The target is the PepSY domain-containing protein from Pseudomonadota: MKKIQSILMVSMLLGTISVPAMADNDERIYRENRNQYITHDKAREIAIESVGGGYVKHDDVDFEYNRQYGAHFEVEVHGQDGREYEIKIDAKTGKVLYKHQDQ
The starting binder is a nanobody: QVQLVESGGGLVQAGGSLRLSCAASGSINSDYDMGWYRQAPGKQRELVAVIIGGRTPWYADSVEGRSTISSDNAKNTVYLQLSSLKPEDTAVYYCNAIPPKRRKRRKGNSYWGQGTQVTVSS

Computed backbone of the complex, before any changes:
């Protein structure tokens, strides 16, 4: 059952759908500032290249905005070496801000 | 809970072909990343091929052009067709399934089969 996004949060807390809406704050920030940011496809390319090859888990590239990294992409890569990597990429510059091998 | 059963391995002559099958059961659907890893004696496990989210095939360089990954979503089964087999393709081949991502980007919950042996003789 889908709710109209424009319905304010007038509903009771039970009825707020609050939930992770189809477009959360981060997604809205991306859309409103799209010309300042690299694309999800570019972030995907950068993430895969940063670990020497592989594929993005679930083909899922997430834009996030927070105090620690600002506007950035979060990408998990399964490398050709069989290891998993967590990559954070600056959304304006494409710079790899964080790279960690999970296993 | 997901259970993966590989089949189709065996002994084959160099230049031959094999089709590996991975049947999945339990709480699984077409949104999983499903694919194949292999491990030869004394070597690290390596990624071979995957269908990402039930839609997009991806191949490691070592098998590109000699393999085809496909799925039969009605049977929750993924196939790896290997052709032009070489002795260096000898390995235990493992099926792997990864559920759709959750919001937190942590080490994934993944499921592994017990493996099927492929042996390529010269």
Everything said here about binding is inferred by computation, structures included; none of it has been observed in an experiment.

The first variant carries a single swap, D33A, in CDR1 (residues are numbered sequentially along each chain). It is a poorer predicted binder than the starting design, which remains the reference. The model settles on no reliable placement for either version, so there are no contacts to explain the drop. All that can be said is that alanine removes a negative charge and most of the side chain.

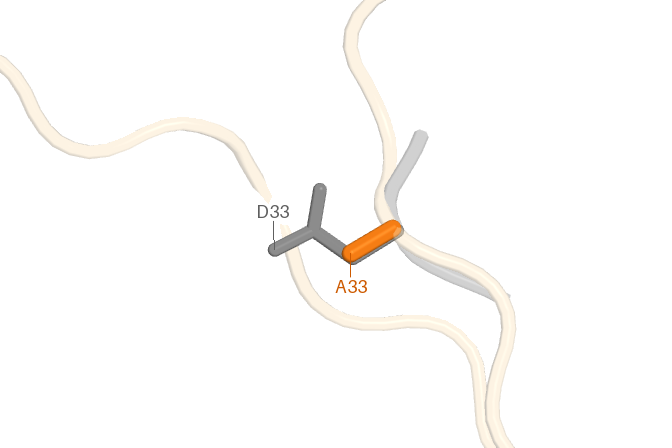
D33A in close-up, old side chain gray and new one orange, with the old binder laid onto the new pose; target residues would be blue, but none is close enough to be drawn. Only one of the repeated predictions is pictured each time, with dashes for its possible hydrogen bonds; the text follows the consensus of the predictions, so the two can differ.

The next variant combines Y32D in CDR1 with R102P and G108S in CDR3. It is predicted to be advantageous and becomes the reference. The binder's Ser108 now hydrogen-bonds to the target's Glu76, which glycine, having no side chain, could not do through one. Asp32 and Pro102 make no lasting contact with the target. The three swaps arrive together, so the gain cannot be assigned to any one of them.

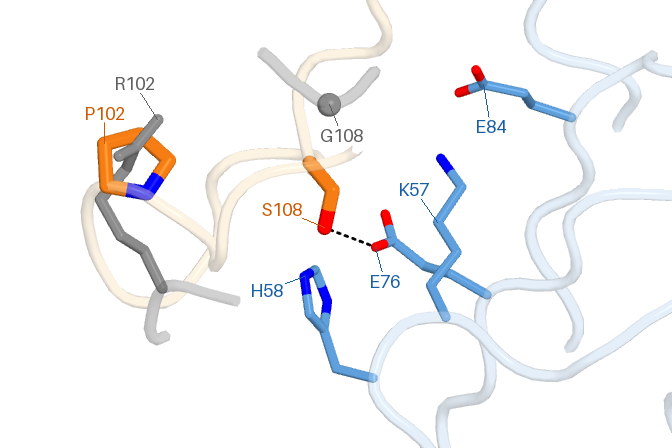
G108S and R102P in close-up, with target residues Lys57, His58, Glu76 and Glu84.

P99T and S108E, both in CDR3, come next. This pair is predicted to be damaging, and the reference stays put. In the reference, Pro99 hydrogen-bonds through its backbone to the target's His58, while Ser108 bonds to Glu76. The variant has no dependable pose, so the fate of those contacts is unknown. A likely contributor is charge: Glu108 would put a second negative group near Glu76.

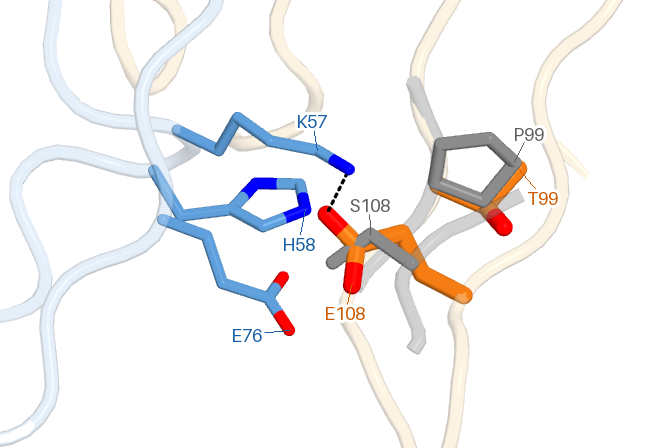
S108E and P99T in close-up, with target residues Lys57, His58 and Glu76.

Another CDR3 pair follows, P100K and R106H. Computed binding goes up, and the variant is the new reference. Pro100 only rested against the target's His58; Lys100 keeps that packing, adds a backbone hydrogen bond to His58 and forms a salt bridge with Asp60. His106 merely grazes Glu76, where Arg106 had no stable partner. Elsewhere, Leu47 loses a backbone bond to Gln80 and Lys101 a salt bridge with Asp62. Lysine's positive charge suits Asp60, though the pair was not separated.

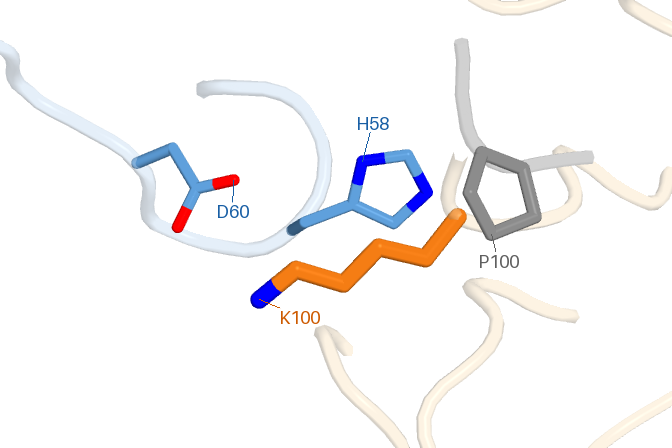
P100K in close-up, with target residues His58 and Asp60.

V50Y and I52S in CDR2 are then joined with P99K in CDR3. By the model, this variant is far less likely to bind, so the reference holds. Beforehand, Val50 packs against the target's Tyr55, Ile52 against Tyr55, His58 and Asp59, and Pro99 keeps its backbone bond to His58. None of this can be traced in the variant, which lacks a trustworthy pose. Serine is probably too small and polar to replace isoleucine's packing, but the three effects are entangled.

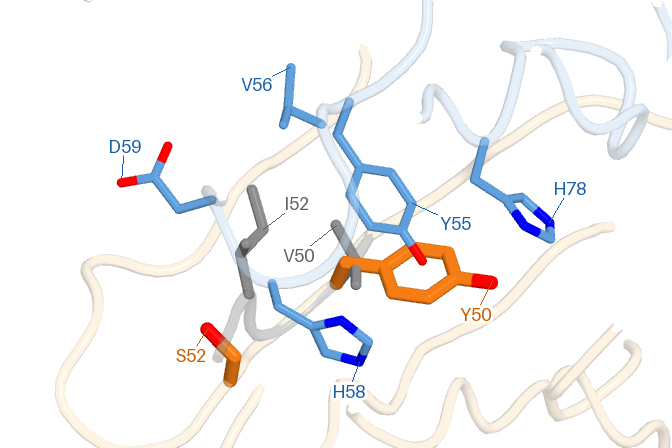
I52S and V50Y in close-up, the variant laid onto the earlier design's pose, with target residues Tyr55, Val56, His58, Asp59 and His78.

The following variant has V50M in CDR2 and K107R in CDR3. It is predicted to be strongly deleterious and is set aside. Met50 still packs on the target's Tyr55. Lys107, however, had salt bridges with Glu86 and Asp102, and Arg107 only brushes Glu76. Trp112 also loses its packing on Gly82, while the side chain of Ser108 gains a bond to Lys57. Arginine has the same charge as lysine, so charge alone does not explain the result; its larger head group may fit less well.

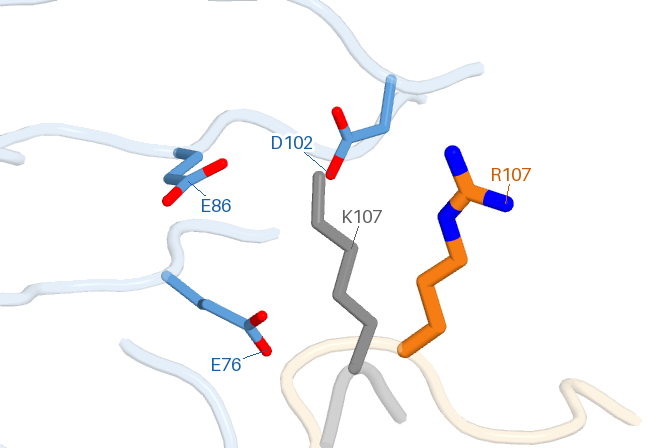
K107R in close-up, with target residues Glu76, Glu86 and Asp102.

I52K and W58Y in CDR2 are paired with K100S in CDR3. The variant is a poorer predicted binder, and the reference is kept. Two of the swaps look good locally: Lys52 forms a salt bridge with the target's Asp59, and Tyr58 bonds to the backbone of Gly54 and packs on Tyr55. Ser100, by contrast, has only a faint touch on His58, losing the backbone bond there and the salt bridge with Asp60. Uncharged serine cannot form that bridge, which may outweigh the gains.

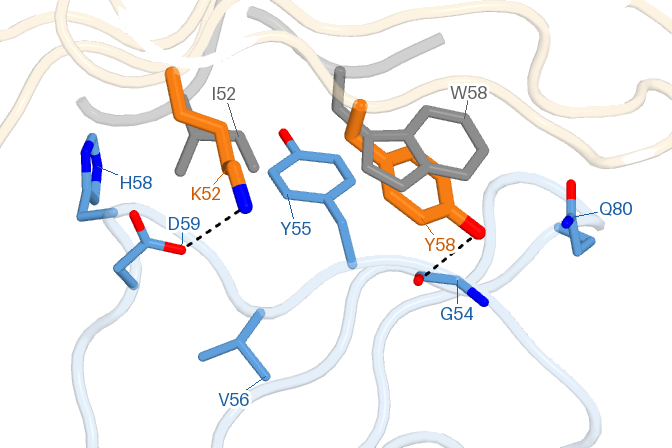
I52K and W58Y in close-up, with target residues Gly54, Tyr55, Val56, His58, Asp59 and Gln80.

R105S and S110Q, both in CDR3, are tested together. Computed binding goes down, so nothing is carried forward. Arg105 had a salt bridge with the target's Glu64; Ser105 has no stable contact. Ser110 gives up its bond to Glu84, and Gln110 bonds to the backbone of Gly82 instead. Lys107 also loses its salt bridge with Asp102. Removing a positive charge that faces Glu64 is a plausible cost, though the share due to Gln110 is unknown.

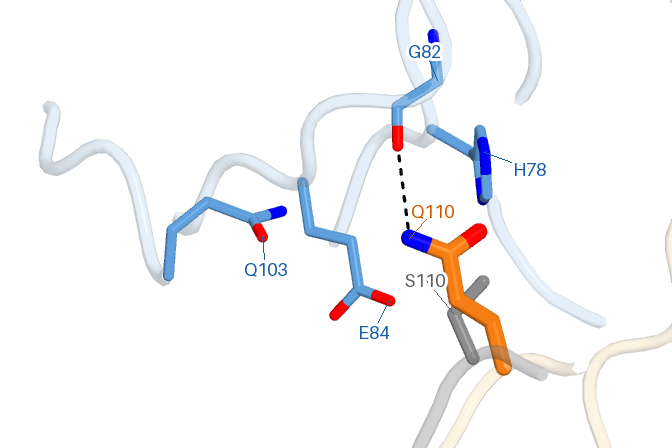
S110Q in close-up, with target residues His78, Gly82, Glu84 and Gln103.

P99G and S108T change CDR3 again. The variant is predicted to be far worse, and the reference is unchanged. Gly99 retains the backbone bond to the target's His58. Ser108 had a backbone bond to Lys57, whereas Thr108 makes only slight contact with Lys57 and Glu84. Threonine's extra bulk may be unwelcome there, but the surviving contacts do not account for so large a drop.

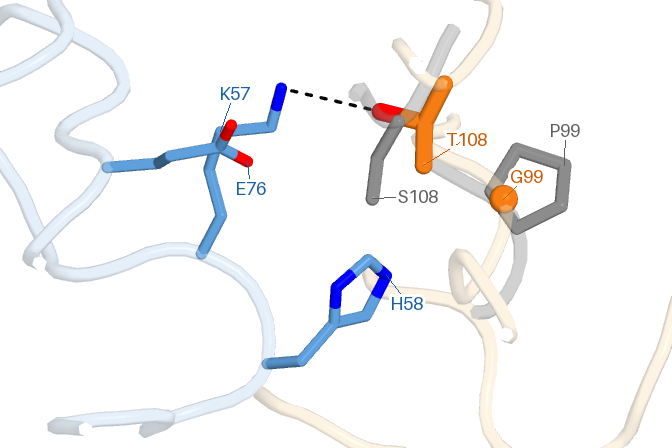
S108T and P99G in close-up, with target residues Lys57, His58 and Glu76.

W58Q, in CDR2, is tried alone. It is predicted to be beneficial and gives a new reference. Trp58 hardly met the target's Gln80, while Gln58 hydrogen-bonds to the backbone of Gly54. Around it, Ile98 now packs on His58, the backbone bond of Ser108 moves from Lys57 to Glu76, and Trp112 leaves Gly82. A polar side chain that can hydrogen-bond appears to use this spot better than a large aromatic one.

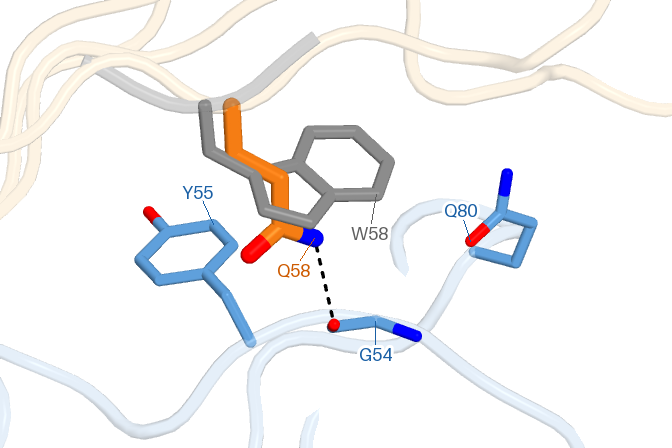
W58Q in close-up, with target residues Gly54, Tyr55 and Gln80.

S110R, in CDR3, is also made alone. By the model, the variant is much less likely to bind, and the reference stands. Ser110 loses its bond to the target's Glu84; Arg110 bonds to His78 and to the backbone of Gly82. Trp112 regains packing on Gly82, but Ile98 no longer packs on His58. Arginine finds partners, so its size, rather than a lack of contacts, may be the problem.

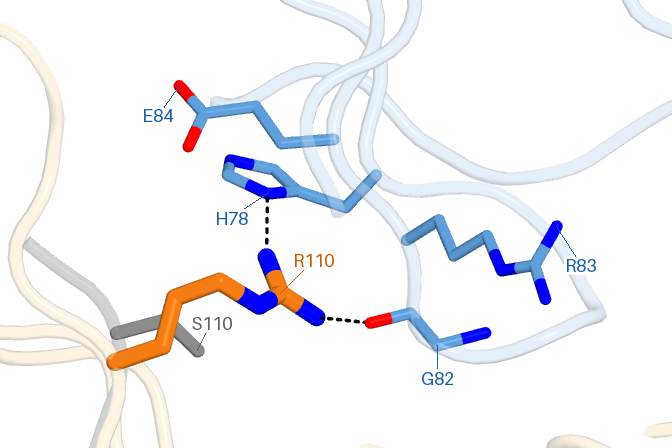
S110R in close-up, with target residues His78, Gly82, Arg83 and Glu84.

I98V is now added to S110R, both against the same reference. The variant is predicted to be severely damaging and is dropped. Ile98 packs on the target's Lys57, His58 and His78; Val98 keeps only the backbone bond to His58, perhaps because it is smaller. Arg110 packs on Glu84 and bonds to the backbone of Gly82. Asn96 loses its bond to His78 as well. S110R is already very costly by itself, so valine's share stays open.

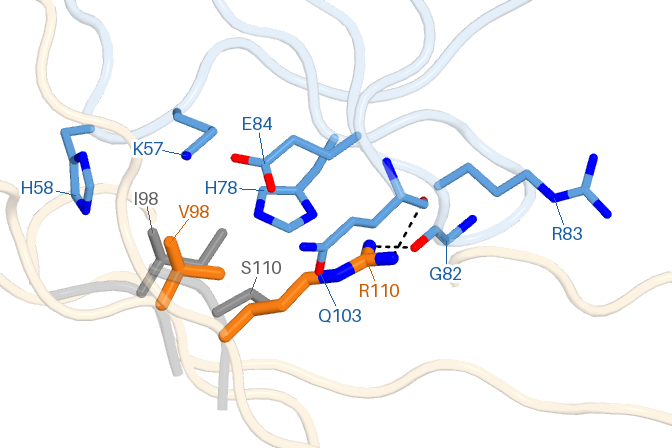
I98V and S110R in close-up, with target residues Lys57, His58, His78, Gly82, Arg83, Glu84 and Gln103.

K100N and S108D form the next CDR3 pair. It is a poorer predicted binder, leaving the reference in place. Asn100 still packs on the target's His58 but loses the backbone bond there and the salt bridge with Asp60. Ser108 had bonded to Glu76 through both backbone and side chain; Asp108 just skims Lys57 and His58. Charge offers a common reading: one swap removes a positive group near Asp60, and the other brings a negative one towards Glu76.

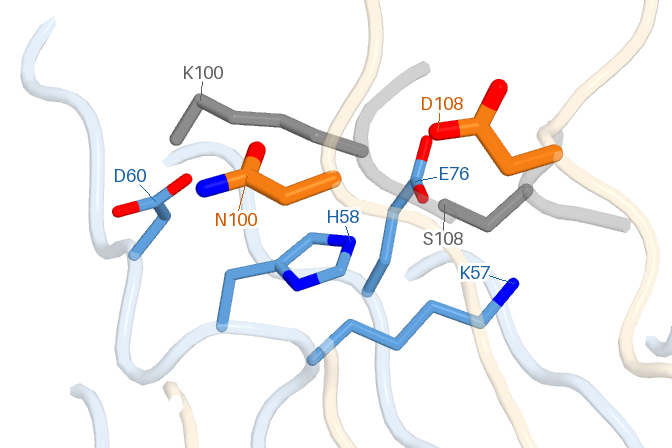
S108D and K100N in close-up, with target residues Lys57, His58, Asp60 and Glu76.

P99L is combined with S110R, again in CDR3. Computed binding falls, and the reference remains. Leu99 loses the backbone bond to the target's His58 and has only a glancing contact with Lys57. Arg110 does gain a salt bridge with Glu84. Asp33 bridges to Lys57 but gives up its contacts with Tyr55 and His58. The new charge pairing evidently does not compensate in the model, perhaps because both new side chains are bulkier.

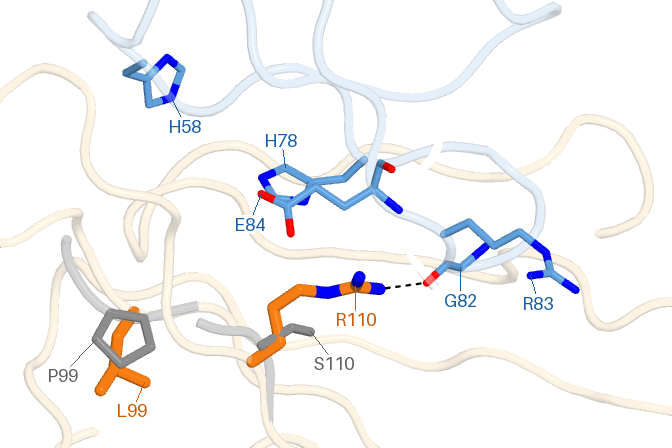
S110R and P99L in close-up, with target residues His58, His78, Gly82, Arg83 and Glu84.

P99V and K100G alter neighbouring CDR3 positions. The variant is predicted to be highly unfavorable and goes no further. The whole binder shifts on the target. Val99 has no stable contact, and Gly100 barely reaches Lys57, so the backbone bonds to His58 and the salt bridge with Asp60 disappear. Asp33 also lets go of His58, although it gains a salt bridge with Lys57. Glycine has no charged side chain to offer Asp60, a probable part of the loss.

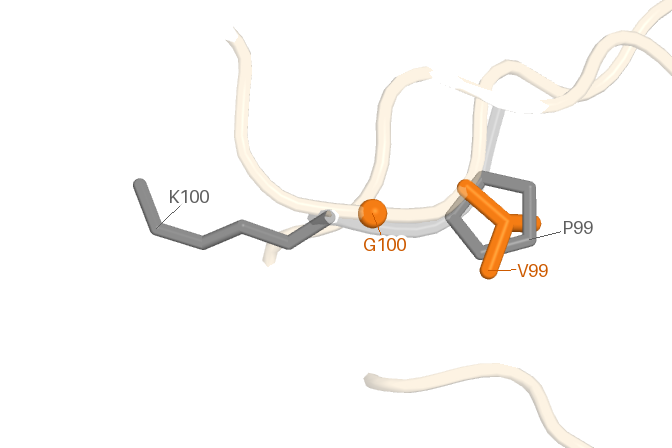
K100G and P99V in close-up, with the old binder laid onto the new pose; no target residue is close enough to be drawn.

P99Y tests that CDR3 position alone. It is predicted to be deleterious, and the reference is retained. Tyr99 only skirts the target's His58, and the backbone bonds to His58 from positions 98, 99 and 100 are all lost. Asp31, Asp33 and Ser108 pick up new bonds to His58 without making up the difference. Tyrosine's bulk probably disturbs this stretch of the loop.

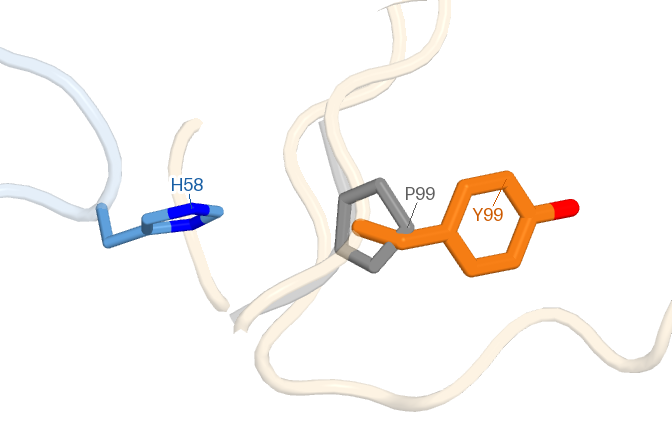
P99Y in close-up, with target residue His58.

D33T in CDR1 is joined with S108L and S110R in CDR3. This variant is a far poorer predicted binder, and the reference survives. There, Asp33 packs on the target's Tyr55, Lys57 and His58 and bonds to the backbone of His58, Ser108 bonds to Glu76, and Ser110 bonds to Glu84. The variant yields no reliable pose. Leucine's side chain cannot hydrogen-bond as serine's can, a likely handicap, but S110R is costly even alone.

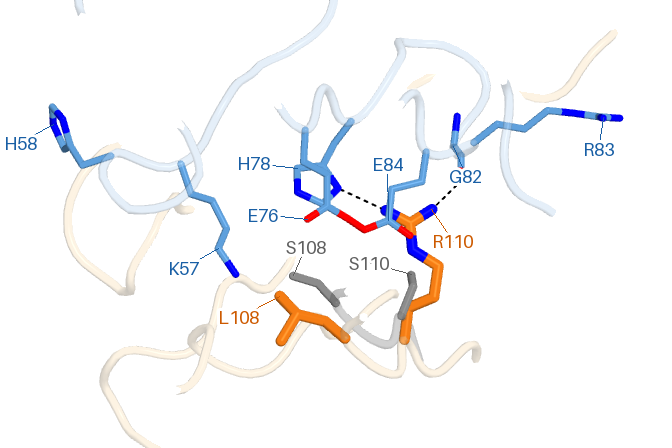
S110R and S108L in close-up, with target residues Lys57, His58, Glu76, His78, Gly82, Arg83 and Glu84.

The overall best is therefore the variant that introduced W58Q, which also carries Y32D, R102P, G108S, P100K and R106H. It is predicted to bind far better than the starting design, with a confidently modelled interface: QVQLVESGGGLVQAGGSLRLSCAASGSINSDDDMGWYRQAPGKQRELVAVIIGGRTPQYADSVEGRSTISSDNAKNTVYLQLSSLKPEDTAVYYCNAIPKKPRKRHKSNSYWGQGTQVTVSS

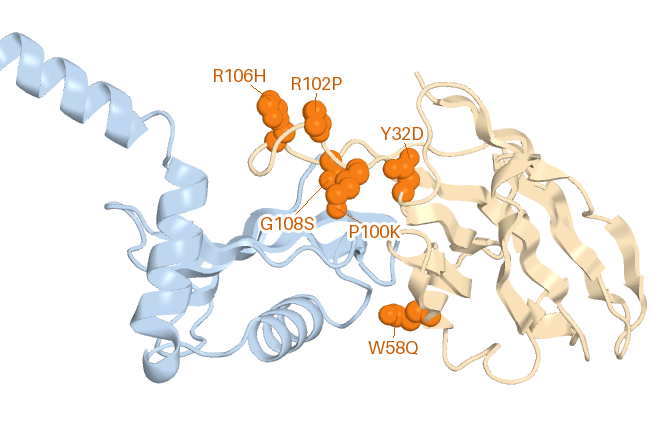
The whole final complex, target pale blue and binder pale orange, with the side chains that differ from the start as orange spheres.

What the predictions favor is a CDR3 that grips the target's His58 and meets its many acidic residues with positive charge. Position 98 packs through isoleucine. Position 99 favors proline: every replacement tried scores worse in the model, though only tyrosine was tested alone. Position 100 wants lysine, for Asp60; serine, asparagine and glycine all lose that bridge, always alongside other swaps. Arg105, facing Asp26 and Glu64, and Lys107, facing Asp102, also look worth keeping, with the same caution. Lys101 pairs with Glu76 but was never varied.

Positions 108 and 110 favor serine, small and able to hydrogen-bond to Glu76 and Glu84. Acidic, bulkier or greasy replacements at 108 all appear in losing combinations. At 110, arginine is harmful by itself in the model, even though an acidic residue lies nearby. In CDR2, glutamine at 58 is the clearest single gain, while Val50 and Ile52 supply nonpolar packing around Tyr55. Asp33 in CDR1 is best left alone. The things to avoid are negative charge near Glu76, loss of positive charge near Asp60 or Glu64, and bulk at 99 or 110; a new contact is no guarantee of better predicted binding.